# Designing a minibinder for an antibiotic biosynthesis monooxygenase family protein

The target is an antibiotic biosynthesis monooxygenase family protein from Micrococcales, possibly a single domain of it.

Target sequence: MSVLEVAQLTIRDGNQSAFEADFANAHRYVQEAEGHLSSELRKSTDTDTNYVFLVEWQRLEDHIEVFAASPEFAAFQSVIGPHLAGEPSVEHYEKI

Starting binder: SFAEEVIERLKEVFKKYGKPDSELLEKIVEAIEKEPKRLADVVDTIIDRFGDDFDALEKPLEQVLKAVEQ

A model of the two together, with the target as the first chain:
Amino acid sequence: MSVLEVAQLTIRDGNQSAFEADFANAHRYVQEAEGHLSSELRKSTDTDTNYVFLVEWQRLEDHIEVFAASPEFAAFQSVIGPHLAGEPSVEHYEKI
Amino acid sequence: SFAEEVIERLKEVFKKYGKPDSELLEKIVEAIEKEPKRLADVVDTIIDRFGDDFDALEKPLEQVLKAVEQ
Repeated sequence: MSVLEVAQLTIRDGNQSAFEADFANAHRYVQEAEGHLSSELRKSTDTDTNYVFLVEWQRLEDHIEVFAASPEFAAFQSVIGPHLAGEPSVEHYEKI
Repeated sequence: SFAEEVIERLKEVFKKYGKPDSELLEKIVEAIEKEPKRLADVVDTIIDRFGDDFDALEKPLEQVLKAVEQ
């Protein structure tokens, strides 16, 4: 069953514009991943440093086992990680 | 080829920081040669991000090797 990854990101204050530009460049590593169905990044209207990355995966394992162990994840994390203020909060949801 | 260009850039970065004979460099080059299209793009992105900061460059390259060796 497909799942929705909800990754809540807190960006270091002042890094928002650089993060958005770097994300646009690195988004392809997620989009090209096996099992990727759709994804988008949204910015919080309430808290200027907060974003949510929403990814629909064909299977949970495509995210947490296959992509997480890939060189593409290493590239994505390298580009995005320096902008993060802390560890992302990640949960997965299935359709009811 | 793009892969050859990325390998040469990587070698130049390692040489600039005094590490032309690094085992990490050797293994990354070997990995790119086995999967040139895929891994050249990955390594190019890492070099573009960290190429002027060798201390920041090593960790993501080690992560690529770990991923490939699994």

All structures and binding effects here are computed estimates that only experiments could confirm.

## Helix 4 of the binder

What happens to binding when the binder carries P60Y? Binding probably improves. The binder's Pro60 only grazes the target's Ala74 and Ser78, whereas tyrosine lies against Gln77 and Ser78. Nearby, the binder's Gln63 gains a hydrogen bond to Gln77. The larger ring plausibly covers surface that proline cannot reach, and removing a proline may also steady the helix. This mutant becomes the baseline, the best design so far, on which further edits are made.

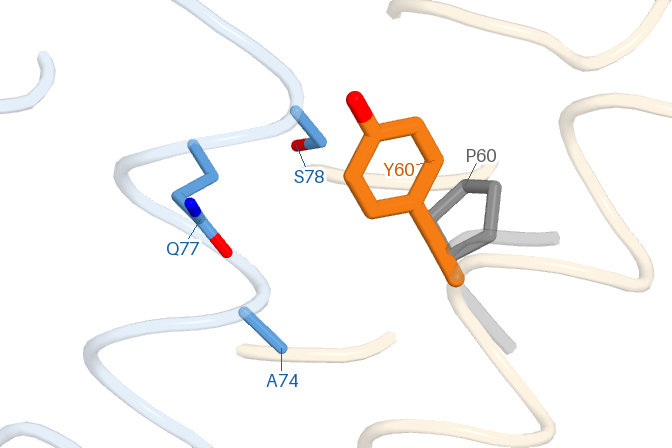
P60Y beside the target's Ala74, Gln77 and Ser78, with the old side chain gray, the new one orange and target residues blue. Dashes in these pictures mark polar contacts in a single prediction; some don't hold up in repeat predictions, and the text doesn't count them.

## Helix 3 and the loop after it

Is binding better after L39Q and D41V together, or not? It is predicted to be far worse. In the baseline, the binder's Leu39 rests on the target's Pro71. Its Asp41 forms a salt bridge with the target's Arg28 and holds Tyr29 through packing and hydrogen bonds, one involving the backbone. The mutant has no reliable docked position, so its contacts cannot be read. Losing either a greasy contact or a charged anchor could be responsible, and the baseline stays.

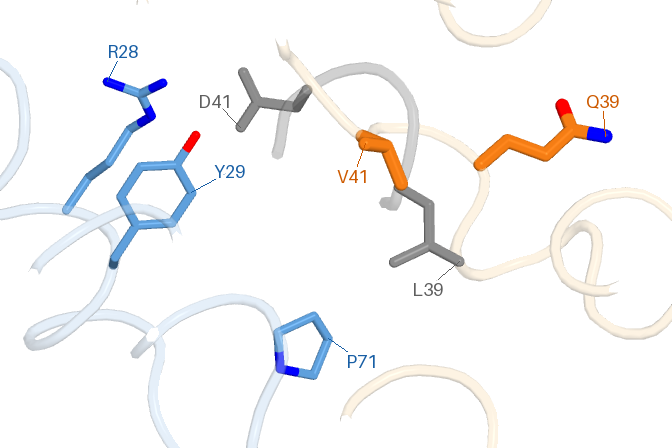
D41V and L39Q laid onto the earlier design's pose, with the target's Arg28, Tyr29 and Pro71.

What would you predict for target engagement with D41K? Probably weaker engagement. Lysine keeps the packing and the backbone hydrogen bond with the target's Tyr29, but loses the other hydrogen bond and the salt bridge to Arg28. It pairs with the target's Glu32 instead, while the binder's Arg49 picks up Val79. A new salt bridge need not replace the value of an old one: aspartate seems better suited to serving Arg28 and Tyr29 at once. Asp41 stays.

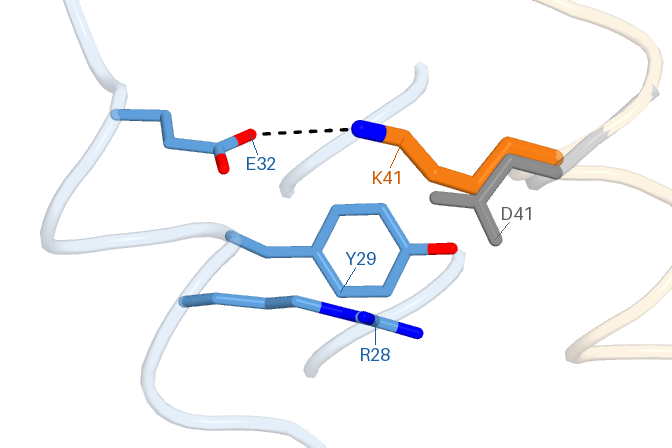
D41K with the target's Arg28, Tyr29 and Glu32.

How does binding respond to D41N combined with V42S? It probably deteriorates sharply. Asparagine resembles the binder's Asp41 but lacks the charge that attracts the target's Arg28. Serine is smaller and more polar than Val42, which sits against the target's Pro71, Glu72 and Ala75. No dependable complex emerges, and the two effects cannot be separated. Neither edit is kept.

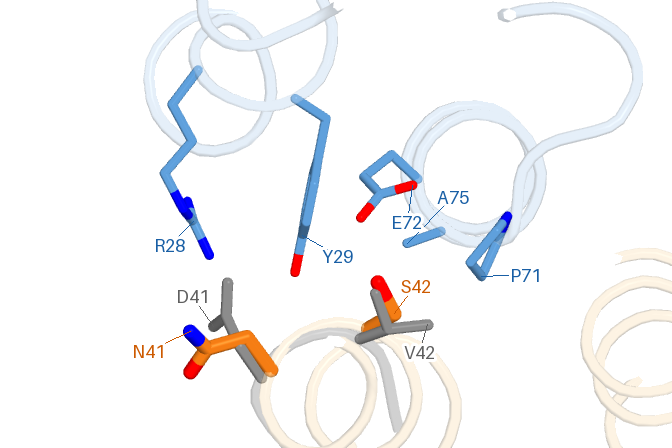
V42S and D41N with the target's Arg28, Tyr29, Pro71, Glu72 and Ala75.

Does L39F make binding better, or not? No, the prediction is much worse. Phenylalanine touches the target's Pro71 just as leucine does, so the contacts do not explain the drop. The rigid ring may fit poorly between the binder's own helices, but that is conjecture. Leu39 remains.

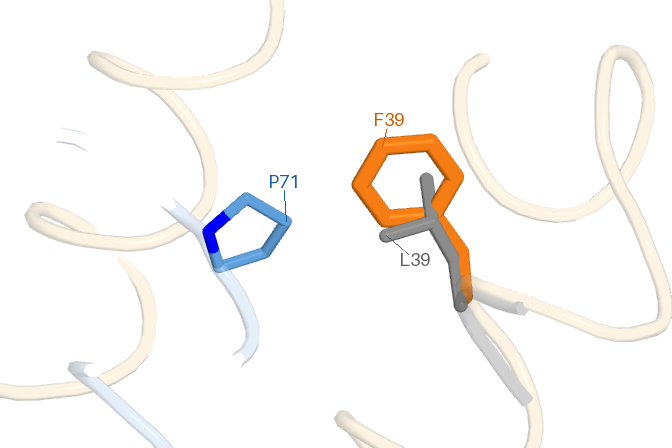
L39F next to the target's Pro71.

What follows for engagement if L39F is paired with R49I? Probably far weaker engagement than the baseline's. Phe39 again meets the target's Pro71. In the binder's loop, Ile49 trades arginine's contact with Pro82 for Ser78 and Val79, and the binder's Val42 loses Glu72. Since L39F fares badly alone, isoleucine need not be at fault, but it does not rescue the design. Both edits are dropped.

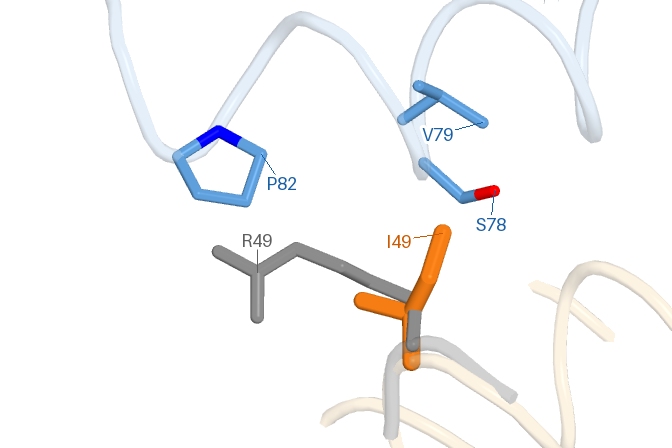
R49I with the target's Ser78, Val79 and Pro82.

## Where helix 4 and the loop meet the target

What happens when the binder carries Q63E? Binding probably deteriorates. The binder's Gln63 leans on the target's Ala74 and hydrogen-bonds to Gln77, while glutamate loses that bond and only brushes Ala74. The two side chains have nearly the same shape, so the likely problem is a negative charge that prefers water to this uncharged patch. Gln63 stays.

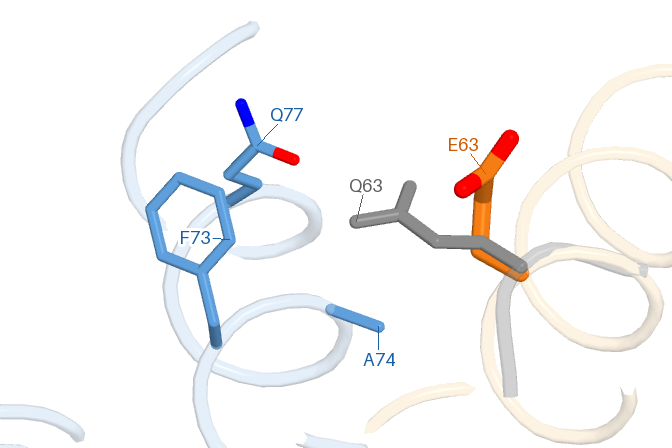
Q63E with the target's Phe73, Ala74 and Gln77.

Is binding better with R49Y and A67T, or not? It is expected to be far worse. Tyr49 leaves the target's Pro82, hydrogen-bonds to Asp22 and Asn25, and lies against Asp22 and Val79. Thr67 adds the target's Ala69 to alanine's contacts with Ser70 and Pro71. Elsewhere, however, the binder's Val42 loses Glu72, and both Tyr60 and Gln63 lose Gln77. One or both edits may shift the binder, buying new contacts at the expense of established ones. The baseline is unchanged.

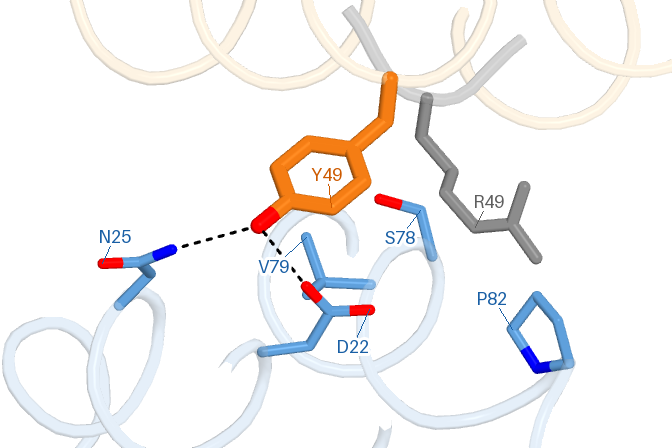
R49Y with the target's Asp22, Asn25, Ser78, Val79 and Pro82.

What would you expect from E26K together with R49A? Probably stronger engagement. Position 26, in the binder's helix 2, has no lasting contact with the target as either glutamate or lysine. Ala49 sits on the target's Ser78 instead of Pro82, and the binder's Ile46 now reaches Ala75. A smaller loop residue may let helix 3 settle closer, although the distant charge reversal could also contribute. Both edits enter the baseline.

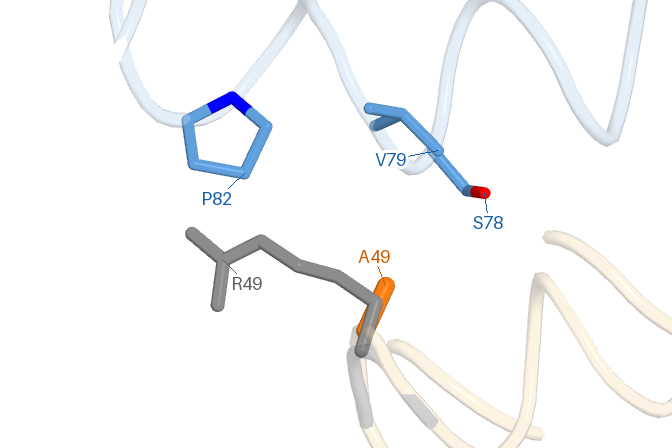
R49A with the target's Ser78, Val79 and Pro82.

What becomes of binding with Y60L? It probably weakens. Leucine keeps the contact with the target's Ser78 but gives up Gln77. Proline also misses Gln77, which suggests that tyrosine's reach and broad face matter more here than greasiness alone. Tyr60 is retained.

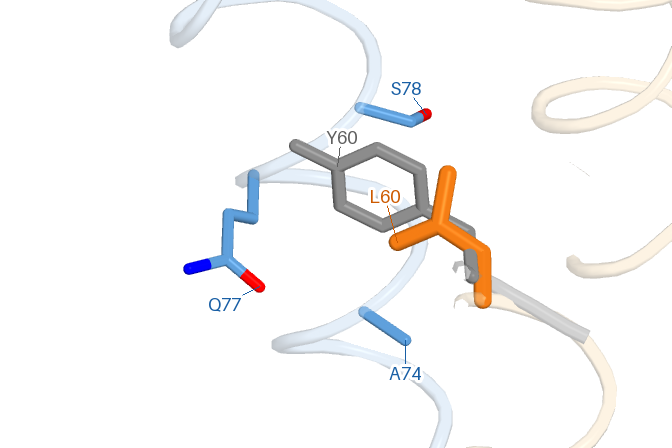
Y60L with the target's Ala74, Gln77 and Ser78.

## Along helix 3 into the loop

Is binding better after V42Y, or not? Not at all: it is predicted to be much worse. The binder's Val42 nestles against the target's Pro71, Glu72 and Ala75, and with tyrosine there the binder finds no convincing placement. The ring is probably too large for the space. The earlier serine mutant also fits a preference for a compact nonpolar residue, though it carries another edit. Val42 stays.

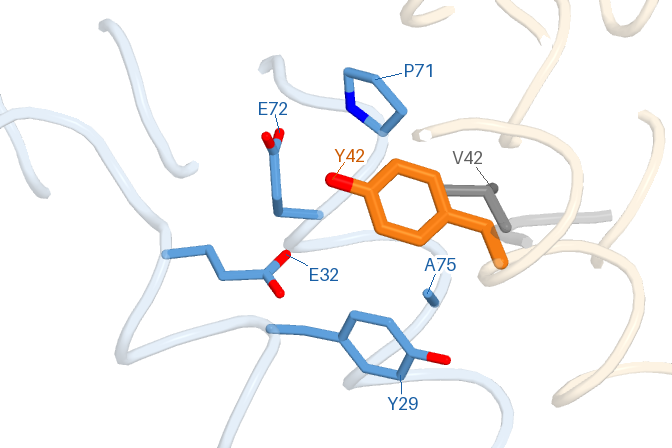
V42Y with the target's Tyr29, Glu32, Pro71, Glu72 and Ala75.

What is the likely consequence of F50P for engagement? Probably stronger engagement. In the binder's loop, Phe50 lies on the target's Ser78 and Pro82, while proline lies on Val79 and Pro82. The binder's Tyr60 gains Ala74, although Val42 loses Ala75. Proline may stiffen the loop in a useful shape while presenting a small nonpolar ring to nonpolar partners. This mutant becomes the baseline.

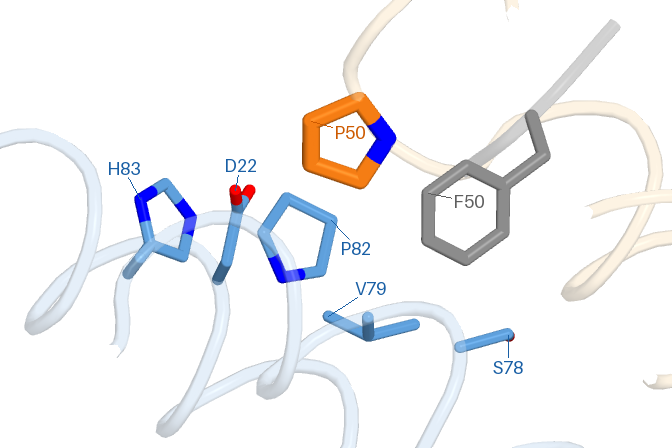
F50P, with the old binder laid onto the new pose, beside the target's Asp22, Ser78, Val79, Pro82 and His83.

What happens to binding when the binder carries R38Y and A49Y? It probably deteriorates greatly. The binder's Arg38 rests on the target's Pro71 and Glu72 and forms a salt bridge with the latter, while Ala49 touches Ser78. Neither tyrosine keeps a stable hold on the target. The binder's Asp41 also loses its packing on Tyr29, Val42 loses Glu72, and Pro50 loses Val79. The interface appears to loosen broadly, with no way to divide the blame. Both edits are discarded.

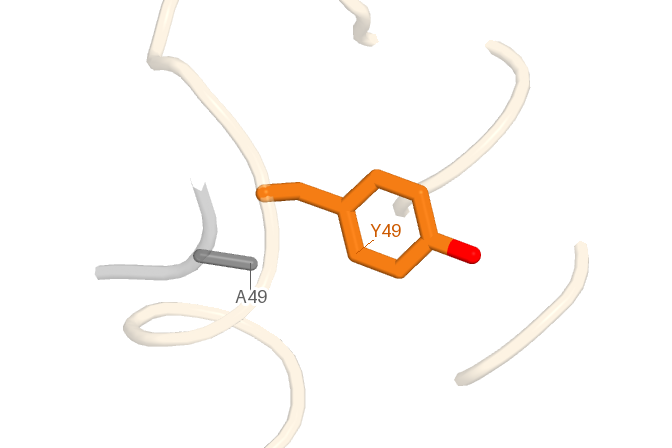
A49Y, with the old binder laid onto the new pose and no target residue near enough to be drawn.

## Around the target's Pro71 and Ala74

Does A67L improve binding, or not? No, it is predicted to be worse. In the binder's helix 4, leucine keeps alanine's contacts with the target's Ser70 and Pro71 and adds Ala69. The contacts alone do not account for the decline. Threonine also reaches Ala69 in a mutant that fares poorly, so extra bulk may crowd this spot. Ala67 stays.

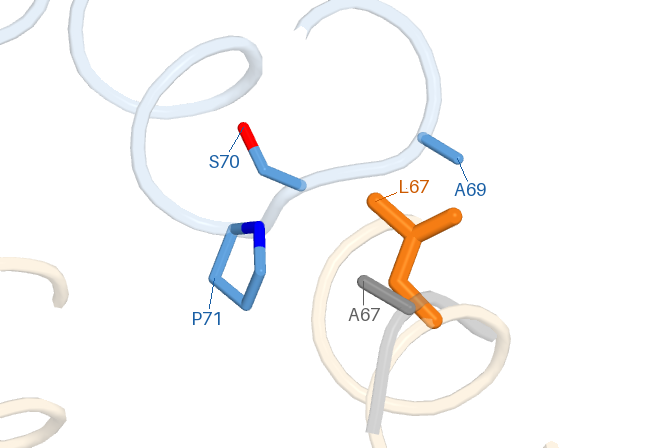
A67L with the target's Ala69, Ser70 and Pro71.

How would you expect Q63M to affect engagement? There is probably little change. Methionine gives up the hydrogen bond to the target's Gln77, keeps Ala74 and adds Phe73, while the binder's Tyr60 loses Ala74. Nonpolar packing seems able to stand in for the hydrogen bond, a substitute that glutamate does not offer. With no clear gain, the baseline keeps Gln63.

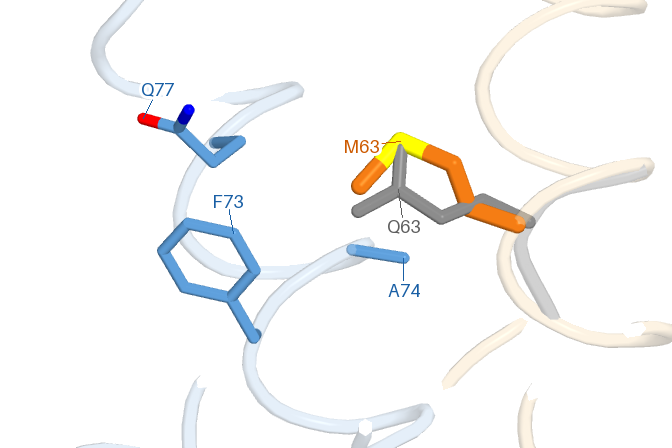
Q63M with the target's Phe73, Ala74 and Gln77.

What happens to binding with R38W? It probably deteriorates steeply. Tryptophan still lies against the target's Pro71 and Glu72 but cannot form the salt bridge, and the binder's Asp41 loses its packing on Tyr29. Tyrosine at position 38 also lacks a positive charge, so both results suggest that an aromatic ring cannot replace arginine's pairing with Glu72. Arg38 stays.

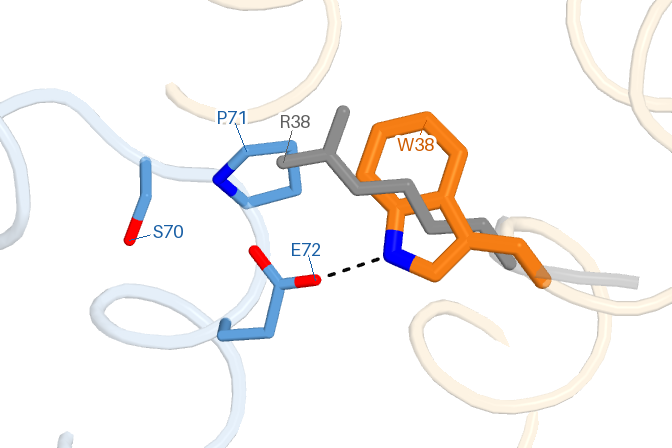
R38W with the target's Ser70, Pro71 and Glu72.

## The whole interface

The best design carries E26K, R49A, F50P and P60Y. It is predicted to bind far better than the starting binder, and its interface is modelled with confidence.

Final binder: SFAEEVIERLKEVFKKYGKPDSELLKKIVEAIEKEPKRLADVVDTIIDAPGDDFDALEKYLEQVLKAVEQ

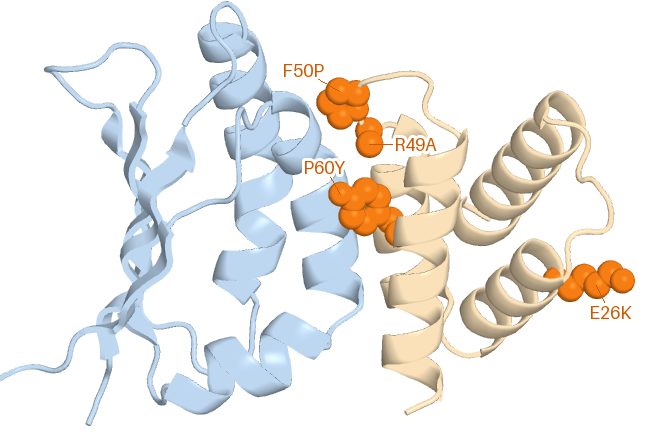
The final complex, with the target pale blue, the binder pale orange and the side chains that differ from the start as orange spheres.

The predictions favor a binder whose helix 3 carries two charged anchors: Arg38 for the target's Glu72, and Asp41 for its Arg28 and Tyr29. Around the target's Pro71 they favor modest nonpolar side chains, namely the binder's Leu39, Val42 and Ala67. The binder's Thr45, Ile46 and Val64 add contacts with Tyr29, Ala74, Ala75 and Pro71, though no edit tests them.

Further along, the target's Ser78, Val79 and Pro82 appear to suit a compact loop, with proline at binder position 50 and, less certainly, alanine at 49. The patch around the target's Ala74 and Gln77 favors a broad tyrosine at binder position 60 and an uncharged glutamine or methionine at 63.

The predictions argue against giving up either charged anchor, placing aromatic rings at binder positions 38, 39 or 42, enlarging position 67, or putting a negative charge at 63.